# Antibody Fv variants against a Streptomyces anti-sigma factor antagonist

Target, the anti-sigma factor antagonist: MSGALRVHIVEERGRLAVVAAAGDLDMSTAGDFHNAATGLIAEHPDLVVDLAGVEFCDSSGFNALLRVQRRVHEAGGRFALAAAPEPVARLLTLAGGGDDLFALYRGWEQGAEALSR

Starting Fv, numbered sequentially along each chain: VH: EVQLLESGPGLVKPSQTLSLTCTVSGGSISSSNVAWSWIRQHPGKGLEWIGYISYKGSTYYNPSLKSRVAMSVDTSKNQFSLTLSSVTAADTAVYYCARNAFGVFGFDIWGQGTLVTVSS VL: DIQMTQSPSSLSASVGDRVTIACRASQSFGSILNWYQQKPGKAPKLLIYAASILESGVPSRFSGSGSGTDFTLTISSVRPEDFATYFCQQITPEGITFGQGTKVDIK

Predicted complex (target, then binder):
């Protein structure tokens, strides 16, 4: 099944937003994800993306995550991922050379706590 | 501007160890946003990634080569190195060092390459 | 064994032609796809990363598209400096692999 991605706000408080993505993060959905996530930055420059519901993520999906991070950093915020599926987490570890490319947390609650400090 | 330059012997005898060094100039090897890589290109063939190393010494090797590969980094000399043991004629290739930039997930800076021939 | 396939292996084009090169990746979930250009006697040069993002300084006539396992590099109007060999590259948790290359020659 191609194309379906749901994005919803899990938490908003102060500088922080937590957004959850569920479904496929690919070429057909990356633009919608990017727009939804970056639409929060004006009010909530610190952003956690909860990936627990992500069933598929390819090159276009990683493209979108990189672009959102850049926009968050440009706005002076901090960016974190939570609950990344195993293939995604393993790739990010490899790509980081032993350092994390993204701040990665087991769950969105841990990410929200870290970015609230 | 960061530049990479490979150095080492161009001819290695079978069963010996191939050793190459890459010198980084115009920037520091001690960067947390990159990894330092070796890639080779066999005559008339495509590219084969050998492995990478971070400035802290964390390594990841191509599984097909990992039993014969070792990499190291010397931050004081701004260099990283490759050894490939028990070489055969199949290891004849142009060897490149390259920077893998994590912000783009790709090899954004390459050395000029050095030909290593494995021959009796 | 993780292998990528490119097609065609070679092609001939005239200046101004639209050129399309295909790459089939070995896996899609948890993977990244890049494109490189290599001219004779030179090291490869990164063109496109993460399927469709152009590297700095790369002309806009180059574009990348695709997702899953099927990816395309397009040169909208070939210029003389574009005659080269093009490689796709996949990054996975198991490692980094390259396609066998597509040579683009002048007709």
């Amino acid at each position: 099944m191609s194309g379906a991605l749901r994005v919803h706000i899990v938490e908003e408080r102060g500088r922080l937003a937590v957004v959850a993505a569920a479904g496929d993060l690919d070429m057909s959905t990356a633009g919608d994800f990017h727009n939804a996530a970056t639409g929060l930055i004006a009010e909530h420059p610190d952003l956690v993306v909860d990936l627990a519901g992500v069933e598929f993520c390819d090159s276009s999906g990683f493209n979108a995550l990189l672009r959102v991070q850049r926009r968050v950093h440009e706005a002076g915020g901090r960016f974190a991922l939570a609950a990344a599926p195993e293939p995604v987490a393993r790739l990010l570890t490899l790509a980081g050379g032993g350092d994390d490319l993204f701040a990665l947390y087991r769950g969105w609650e841990q990410g929200a706590e870290a970015l609230s400090r | 501007e960061v530049q990479l330059l490979e150095s080492g012997p161009g001819l290695v005898k079978p069963s010996q160890t191939l050793s190459l060094t890459c010198t980084v100039s115009g920037g520091s090897i001690s960067s947390s946003n990159v990894a330092w890589s070796w890639i080779r290109q066999h005559p008339g063939k495509g590219l084969e990634w050998i492995g990478y190393i971070s400035y802290k010494g964390s390594t990841y090797y191509n599984p097909s080569l990992k039993s014969r590969v070792a990499m190291s980094v010397d931050t004081s000399k701004n260099q990283f190195s490759l050894t490939l043991s028990s070489v055969t004629a199949a290891d004849t290739a142009v060897y490149y060092c390259a920077r893998n930039a994590f912000g783009v997930f790709g090899f954004d800076i390459w050395g000029q390459g050095t030909l290593v021939t494995v021959s009796s | 064994d993780i292998q990528m396939t490119q097609s065609p292996s070679s092609l001939s084009a005239s200046v101004g032609d639209r050129v399309t090169i295909a790459c089939r990746a070995s896996q899609s979930f948890g993977s990244i796809l890049n494109w490189y250009q290599q001219k004779p006697g030179k090291a490869p040069k990164l063109l496109i990363y993460a399927a469709s993002i152009l590297e700095s300084g790369v002309p806009s006539r180059f574009s990348g598209s695709g997702s899953g396992t099927d990816f395309t590099l397009t040169i909208s109007s070939v210029r003389p400096e574009d005659f080269a060999t093009y490689f796709c590259q996949q990054i996975t948790p198991e490692g980094i692999t390259f396609g066998q290359g597509t040579k683009v020659d002048i007709k």

All structures and outcomes here are computed predictions of the interface, not measurements.

## VH tyrosine 60 to phenylalanine, asparagine 100 to tyrosine and phenylalanine 102 to lysine; VL glycine 30 to alanine

These mutations are predicted to strengthen binding, and the variant becomes the running best. Unlike the starting design, it docks convincingly. In CDR-H3, VH Tyr100 hydrogen-bonds to the target's Ala95 backbone, while VH Lys102 bonds to the Gly96 backbone and forms a salt bridge with Asp99. VH Phe60 rests on target Leu94, and VL Ala30 on target Phe62, Val88 and Leu91. Individual contributions are unresolved.

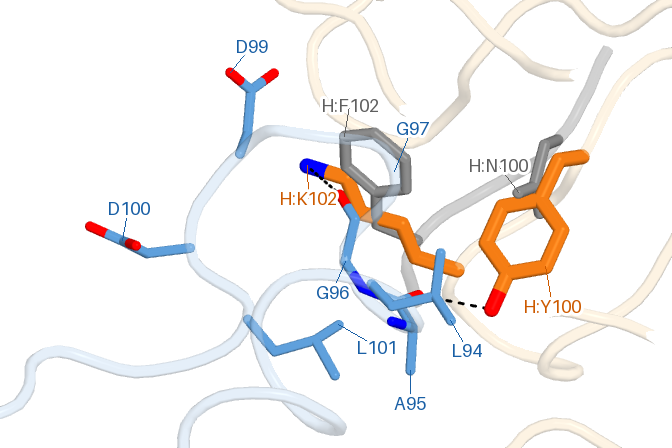
VH phenylalanine 102 to lysine and asparagine 100 to tyrosine near target Ala95, Gly96 and Asp99, with old side chains gray, new ones orange and target residues blue. Dashes in these pictures mark polar contacts in a single prediction; a bond that most other predictions lack is treated as absent in the text.

## VH tyrosine 100 to asparagine and lysine 102 to phenylalanine

This variant is expected to associate far less readily than the running best. Restoring the original CDR-H3 leaves no reliable pose, even with VH Phe60 and VL Ala30 retained. The tyrosine–lysine pair therefore appears important, perhaps because asparagine offers less packing surface and phenylalanine cannot pair with target Asp99.

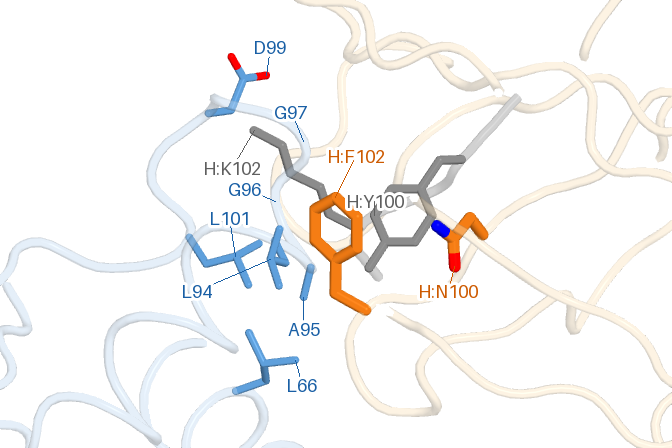
VH lysine 102 to phenylalanine and tyrosine 100 to asparagine near target Ala95, Gly96 and Asp99.

## VL proline 93 to leucine

The mutation lowers predicted affinity. VL Pro93 sits against the target helix at Pro87, Arg90 and Leu91, whereas the leucine variant has no dependable placement. Proline's compact ring may both fit this surface and hold CDR-L3 in shape.

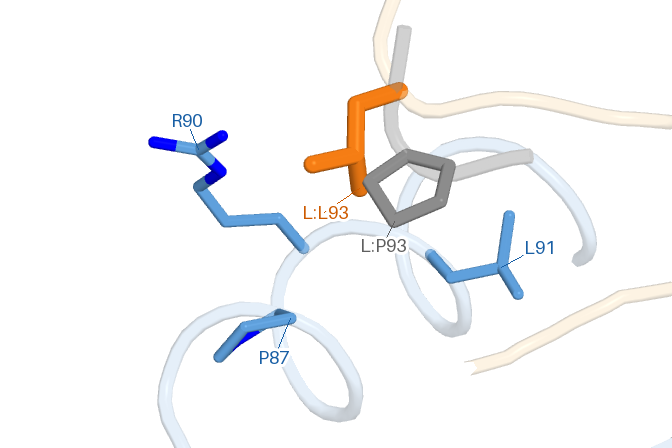
VL proline 93 to leucine beside target Pro87, Arg90 and Leu91.

## VH tyrosine 100 to phenylalanine; VL leucine 33 to glycine

With these mutations, the modelled binder holds the target less avidly, and its pose becomes uncertain. Phenylalanine lacks the hydroxyl with which VH Tyr100 can bond to target Ala95. VL Leu33 bonds to target Ser59 through its backbone, which glycine could make too flexible. Either change might be responsible.

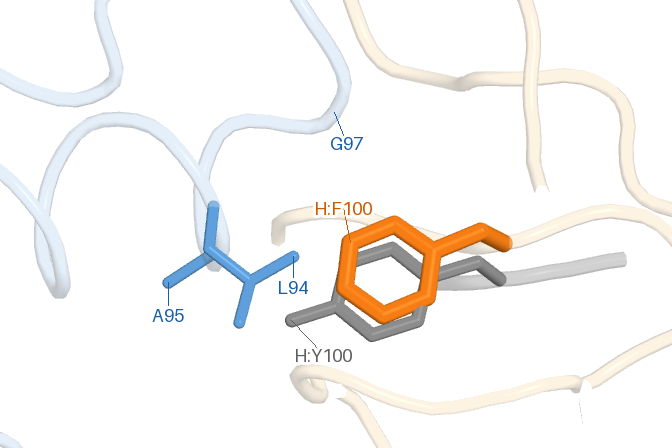
VH tyrosine 100 to phenylalanine beside target Leu94, Ala95 and Gly97.

## VH tyrosine 52 to lysine; VL isoleucine 96 to methionine

Computed binding is much worse, with no convincing docking. VH Tyr52 in CDR-H2 lies against target Leu94 and Gly97 and hydrogen-bonds to their backbones, whereas VL Ile96 only grazes Leu94. Losing the aromatic ring is the likelier cause, though it is not tested alone.

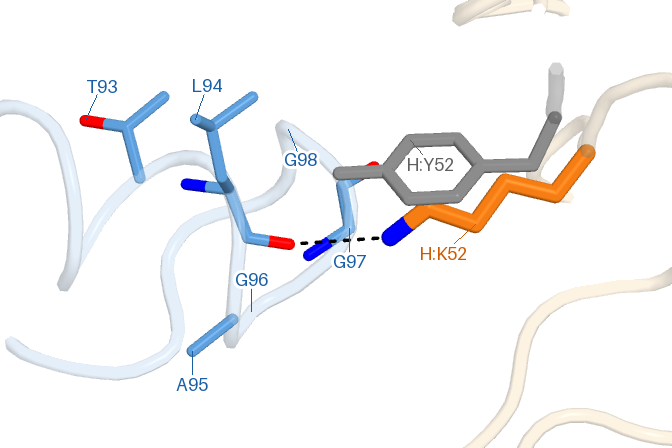
VH tyrosine 52 to lysine beside target Thr93 through Gly98.

## VH serine 32 to asparagine and tyrosine 100 to phenylalanine

These mutations are expected to make binding neither stronger nor weaker, and are not kept. VH residue 32 stays marginal to target Asp99. VH Phe100 still meets target Ala95 but loses the hydrogen bond, and both it and VH Ala35 lose contact with target Gly97. The hydroxyl seems dispensable here, which casts suspicion on VL Gly33 in the earlier pairing.

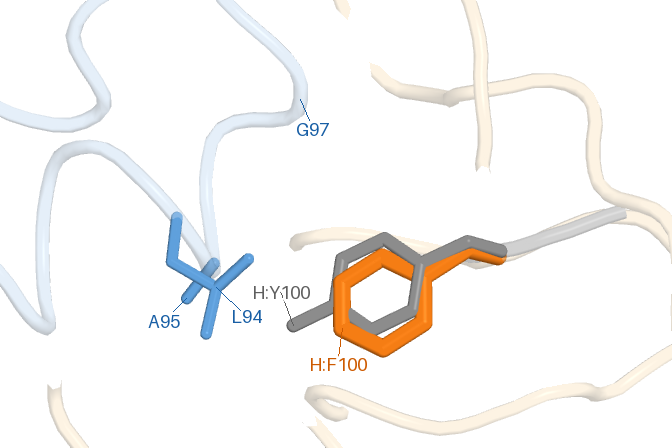
VH tyrosine 100 to phenylalanine near target Leu94, Ala95 and Gly97.

## VH alanine 35 to histidine and tyrosine 52 to asparagine

The variant is predicted to associate much less readily, and no trustworthy pose emerges. Both original residues contact target Gly97, just past the end of a helix. Histidine may crowd this close approach, while asparagine cannot reproduce the tyrosine's reach or flat face.

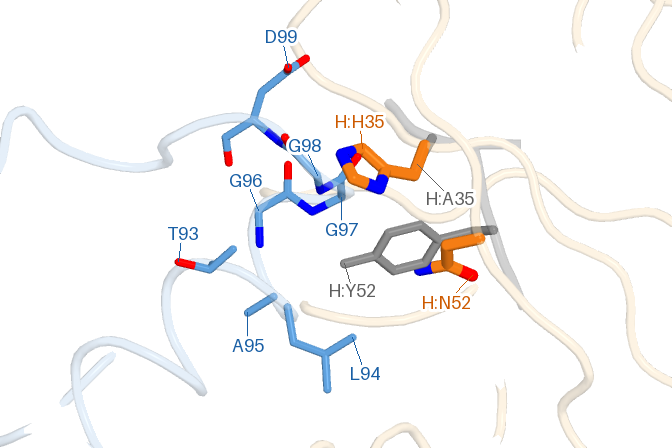
VH tyrosine 52 to asparagine and alanine 35 to histidine, laid onto the earlier design's pose beside target Thr93 through Asp99.

## VL isoleucine 53 to asparagine

Modelled affinity is higher, making this the running best. VL Ile53 in CDR-L2 packs against target Asn63. Asparagine makes only light contact there, but the VL Ala50 backbone gains a hydrogen bond to Asn63. A polar neighbour probably suits this target amide better.

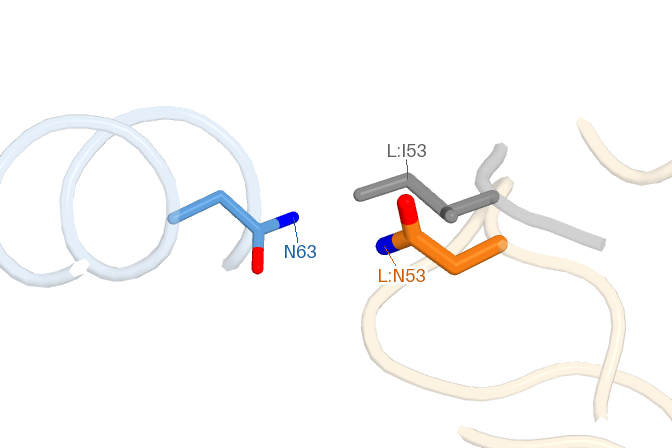
VL isoleucine 53 to asparagine beside target Asn63.

## VH serine 54 to asparagine and phenylalanine 105 to valine

The binder is expected to bind far more avidly, and both mutations carry forward. VH Ser54 merely brushes target Gly97, whereas the longer asparagine hydrogen-bonds to the Gly98 backbone. The smaller VH Val105 trades target Leu66 and Ala95 for Phe62 while keeping Leu101. VH Lys102 also reaches the target's Asp100 backbone, although some contacts elsewhere disappear. The fit appears to shift, and neither mutation can take sole credit.

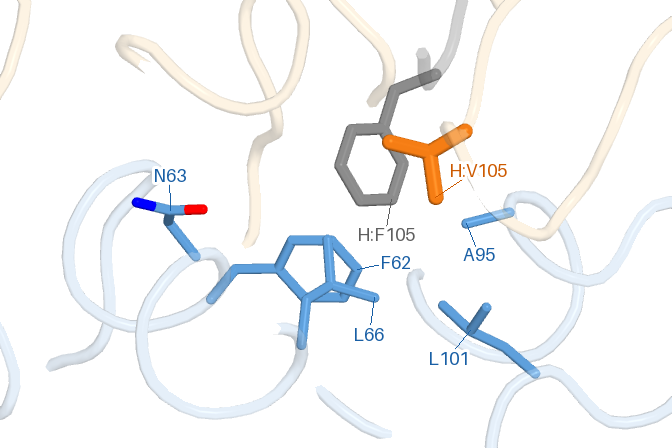
VH phenylalanine 105 to valine among target Phe62, Leu66, Ala95 and Leu101.

## VH asparagine 54 to lysine; VL leucine 33 to isoleucine, alanine 51 to leucine and isoleucine 96 to threonine

Predicted binding is far worse. VH Lys54 gives up the bond to target Gly98 and forms a salt bridge with Asp99, which VH Lys102 loses. VL Ile33 loses the bond to target Ser59, VL Leu51 settles against Ser60, and VL Thr96 makes no lasting contact. VH Ala35 and Tyr100 also leave target Gly97. The lost hydrogen bonds and packing may outweigh the gains.

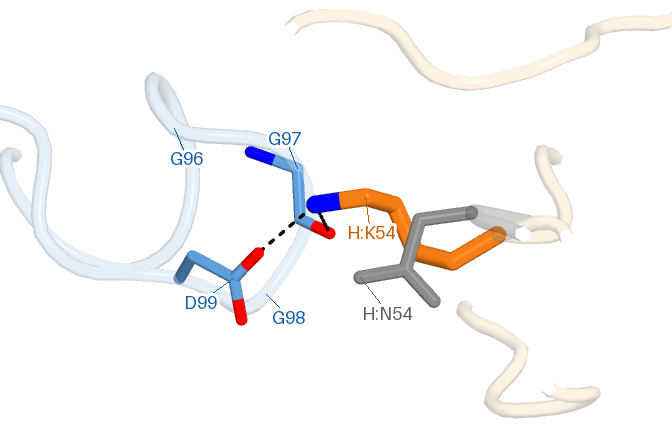
VH asparagine 54 to lysine beside target Gly96 through Asp99.

## VH tyrosine 52 to isoleucine and valine 105 to glycine; VL phenylalanine 29 to tryptophan and isoleucine 96 to tryptophan

These mutations are predicted to weaken binding greatly, leaving the pose unresolved. They remove the VH Tyr52 hydrogen bonds and the VH Val105 side chain. VL Phe29 in CDR-L1 nestles among target Phe56, Cys57, Pro85, Pro87 and Val88, where tryptophan may be too large, as it may be at VL 96. No single cause can be assigned.

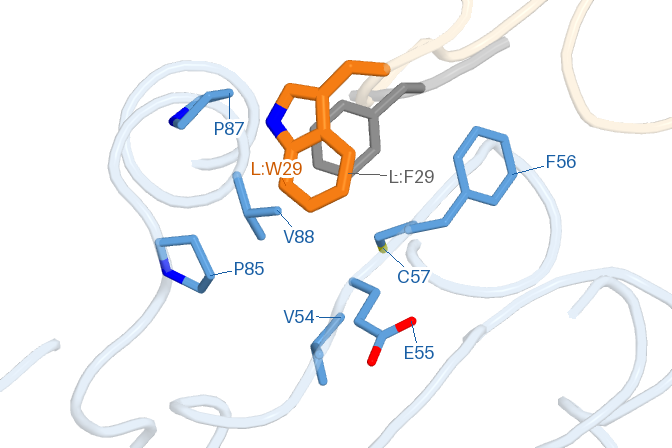
VL phenylalanine 29 to tryptophan among target Phe56, Cys57, Pro85, Pro87 and Val88.

## VL glutamate 94 to aspartate

The variant is expected to associate about as readily as the running best, which stays unchanged. Either CDR-L3 acid forms a salt bridge with target Arg90, suggesting that side-chain length matters little here.

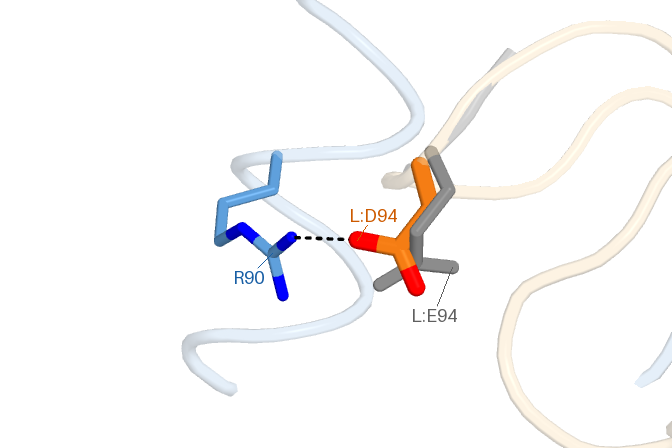
VL glutamate 94 to aspartate beside target Arg90.

## VL isoleucine 32 to phenylalanine

Computed affinity is much lower. VL Ile32 fits against target Phe62 and Leu91, bridging two helices. Phenylalanine keeps Phe62 but exchanges Leu91 for Ser59 and Ala95. Meanwhile, VH Val105 loses target Phe62 and VH Lys102 loses target Asp100. The larger ring probably disturbs the seating of CDR-H3.

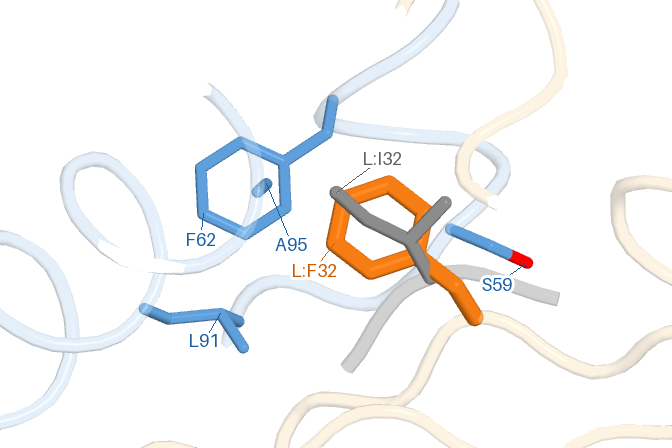
VL isoleucine 32 to phenylalanine among target Ser59, Phe62, Leu91 and Ala95.

## VL alanine 51 to leucine

With this mutation alone, the binder is predicted to bind more avidly and becomes the running best. VL Ala51 scarcely reaches target Ser59 and Ser60, while leucine packs against Ser60. VL Ala50 and Ser52 gain hydrogen bonds to target Asn63 and Arg67, respectively. Better seating of CDR-L2 apparently outweighs losses that include the VH Lys102 salt bridge. The earlier setback involving this leucine thus probably reflects its accompanying mutations.

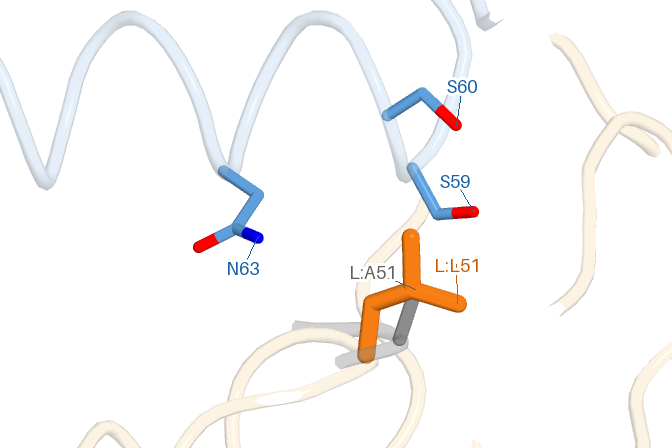
VL alanine 51 to leucine beside target Ser59, Ser60 and Asn63.

## VH asparagine 33 to serine, serine 58 to isoleucine and phenylalanine 60 to glutamate; VL leucine 51 to alanine

Modelled binding is worse. VH Glu60 keeps contact with target Leu94 and adds a salt bridge to Arg90, while VH residues 33 and 58 remain peripheral. VL Ala51 loses target Ser60, and VH Val105 loses target Leu101. Reversing the favorable leucine plausibly explains part of the decline.

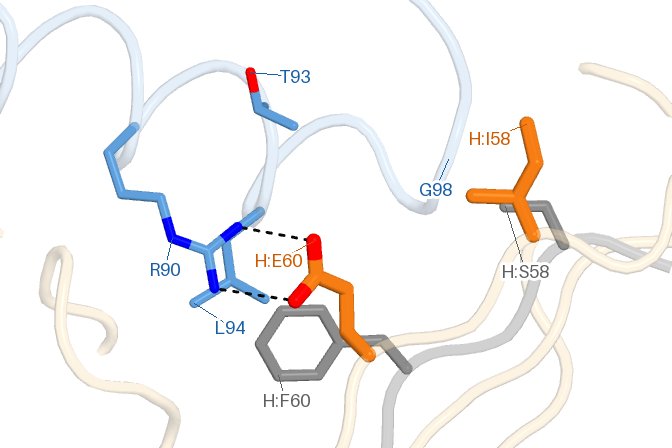
VH phenylalanine 60 to glutamate and serine 58 to isoleucine near target Arg90, Leu94 and Gly98.

## What the target wants from a binder

The best design combines VH Asn54, Phe60, Tyr100, Lys102 and Val105 with VL Ala30, Leu51 and Asn53. It has a confident modelled interface and is predicted to bind far better than the start.

Its sequence is: VH: EVQLLESGPGLVKPSQTLSLTCTVSGGSISSSNVAWSWIRQHPGKGLEWIGYINYKGSTFYNPSLKSRVAMSVDTSKNQFSLTLSSVTAADTAVYYCARYAKGVVGFDIWGQGTLVTVSS VL: DIQMTQSPSSLSASVGDRVTIACRASQSFASILNWYQQKPGKAPKLLIYALSNLESGVPSRFSGSGSGTDFTLTISSVRPEDFATYFCQQITPEGITFGQGTKVDIK

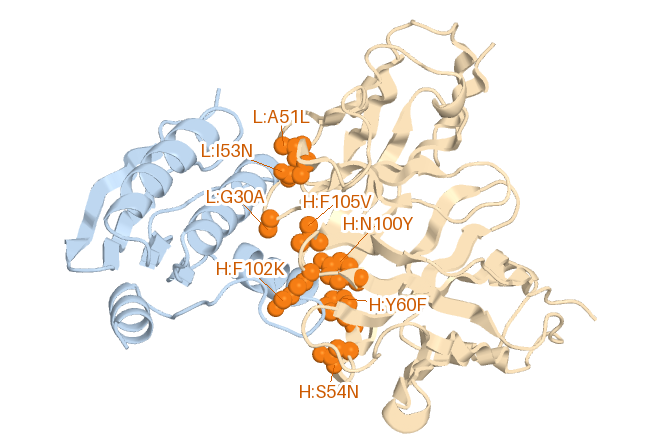
The final complex, with the target pale blue, the binder pale orange and side chains that differ from the start as orange spheres.

Along target Leu94 to Asp100, the predictions favor aromatic packing and hydrogen bonds to the target backbone. VH Tyr52, Asn54, Tyr100 and Lys102 supply these, with a small VH Ala35 alongside.

The hydrophobic surface spanning target Phe56, Phe62, Pro87, Val88, Leu91 and Leu101 favors closely fitted nonpolar side chains: VL Phe29, Ala30, Ile32 and Pro93, and VH Val105. Target Arg90 accepts either acid at VL 94.

On the helix from target Ser60 to Arg70, the predictions favor leucine at VL 51 beside polar partners. In the final model, VL Ser52 and Asn53 hydrogen-bond to target Asn63 and Arg67, and VL Tyr49 to Arg70.

The predictions disfavor phenylalanine at VL 32, leucine at VL 93 and restoring VH Asn100 and Phe102 together. Replacing VH Tyr52 or VL Leu33 also looks risky, though both are changed only in combinations, and a new salt bridge does not by itself ensure better predicted binding.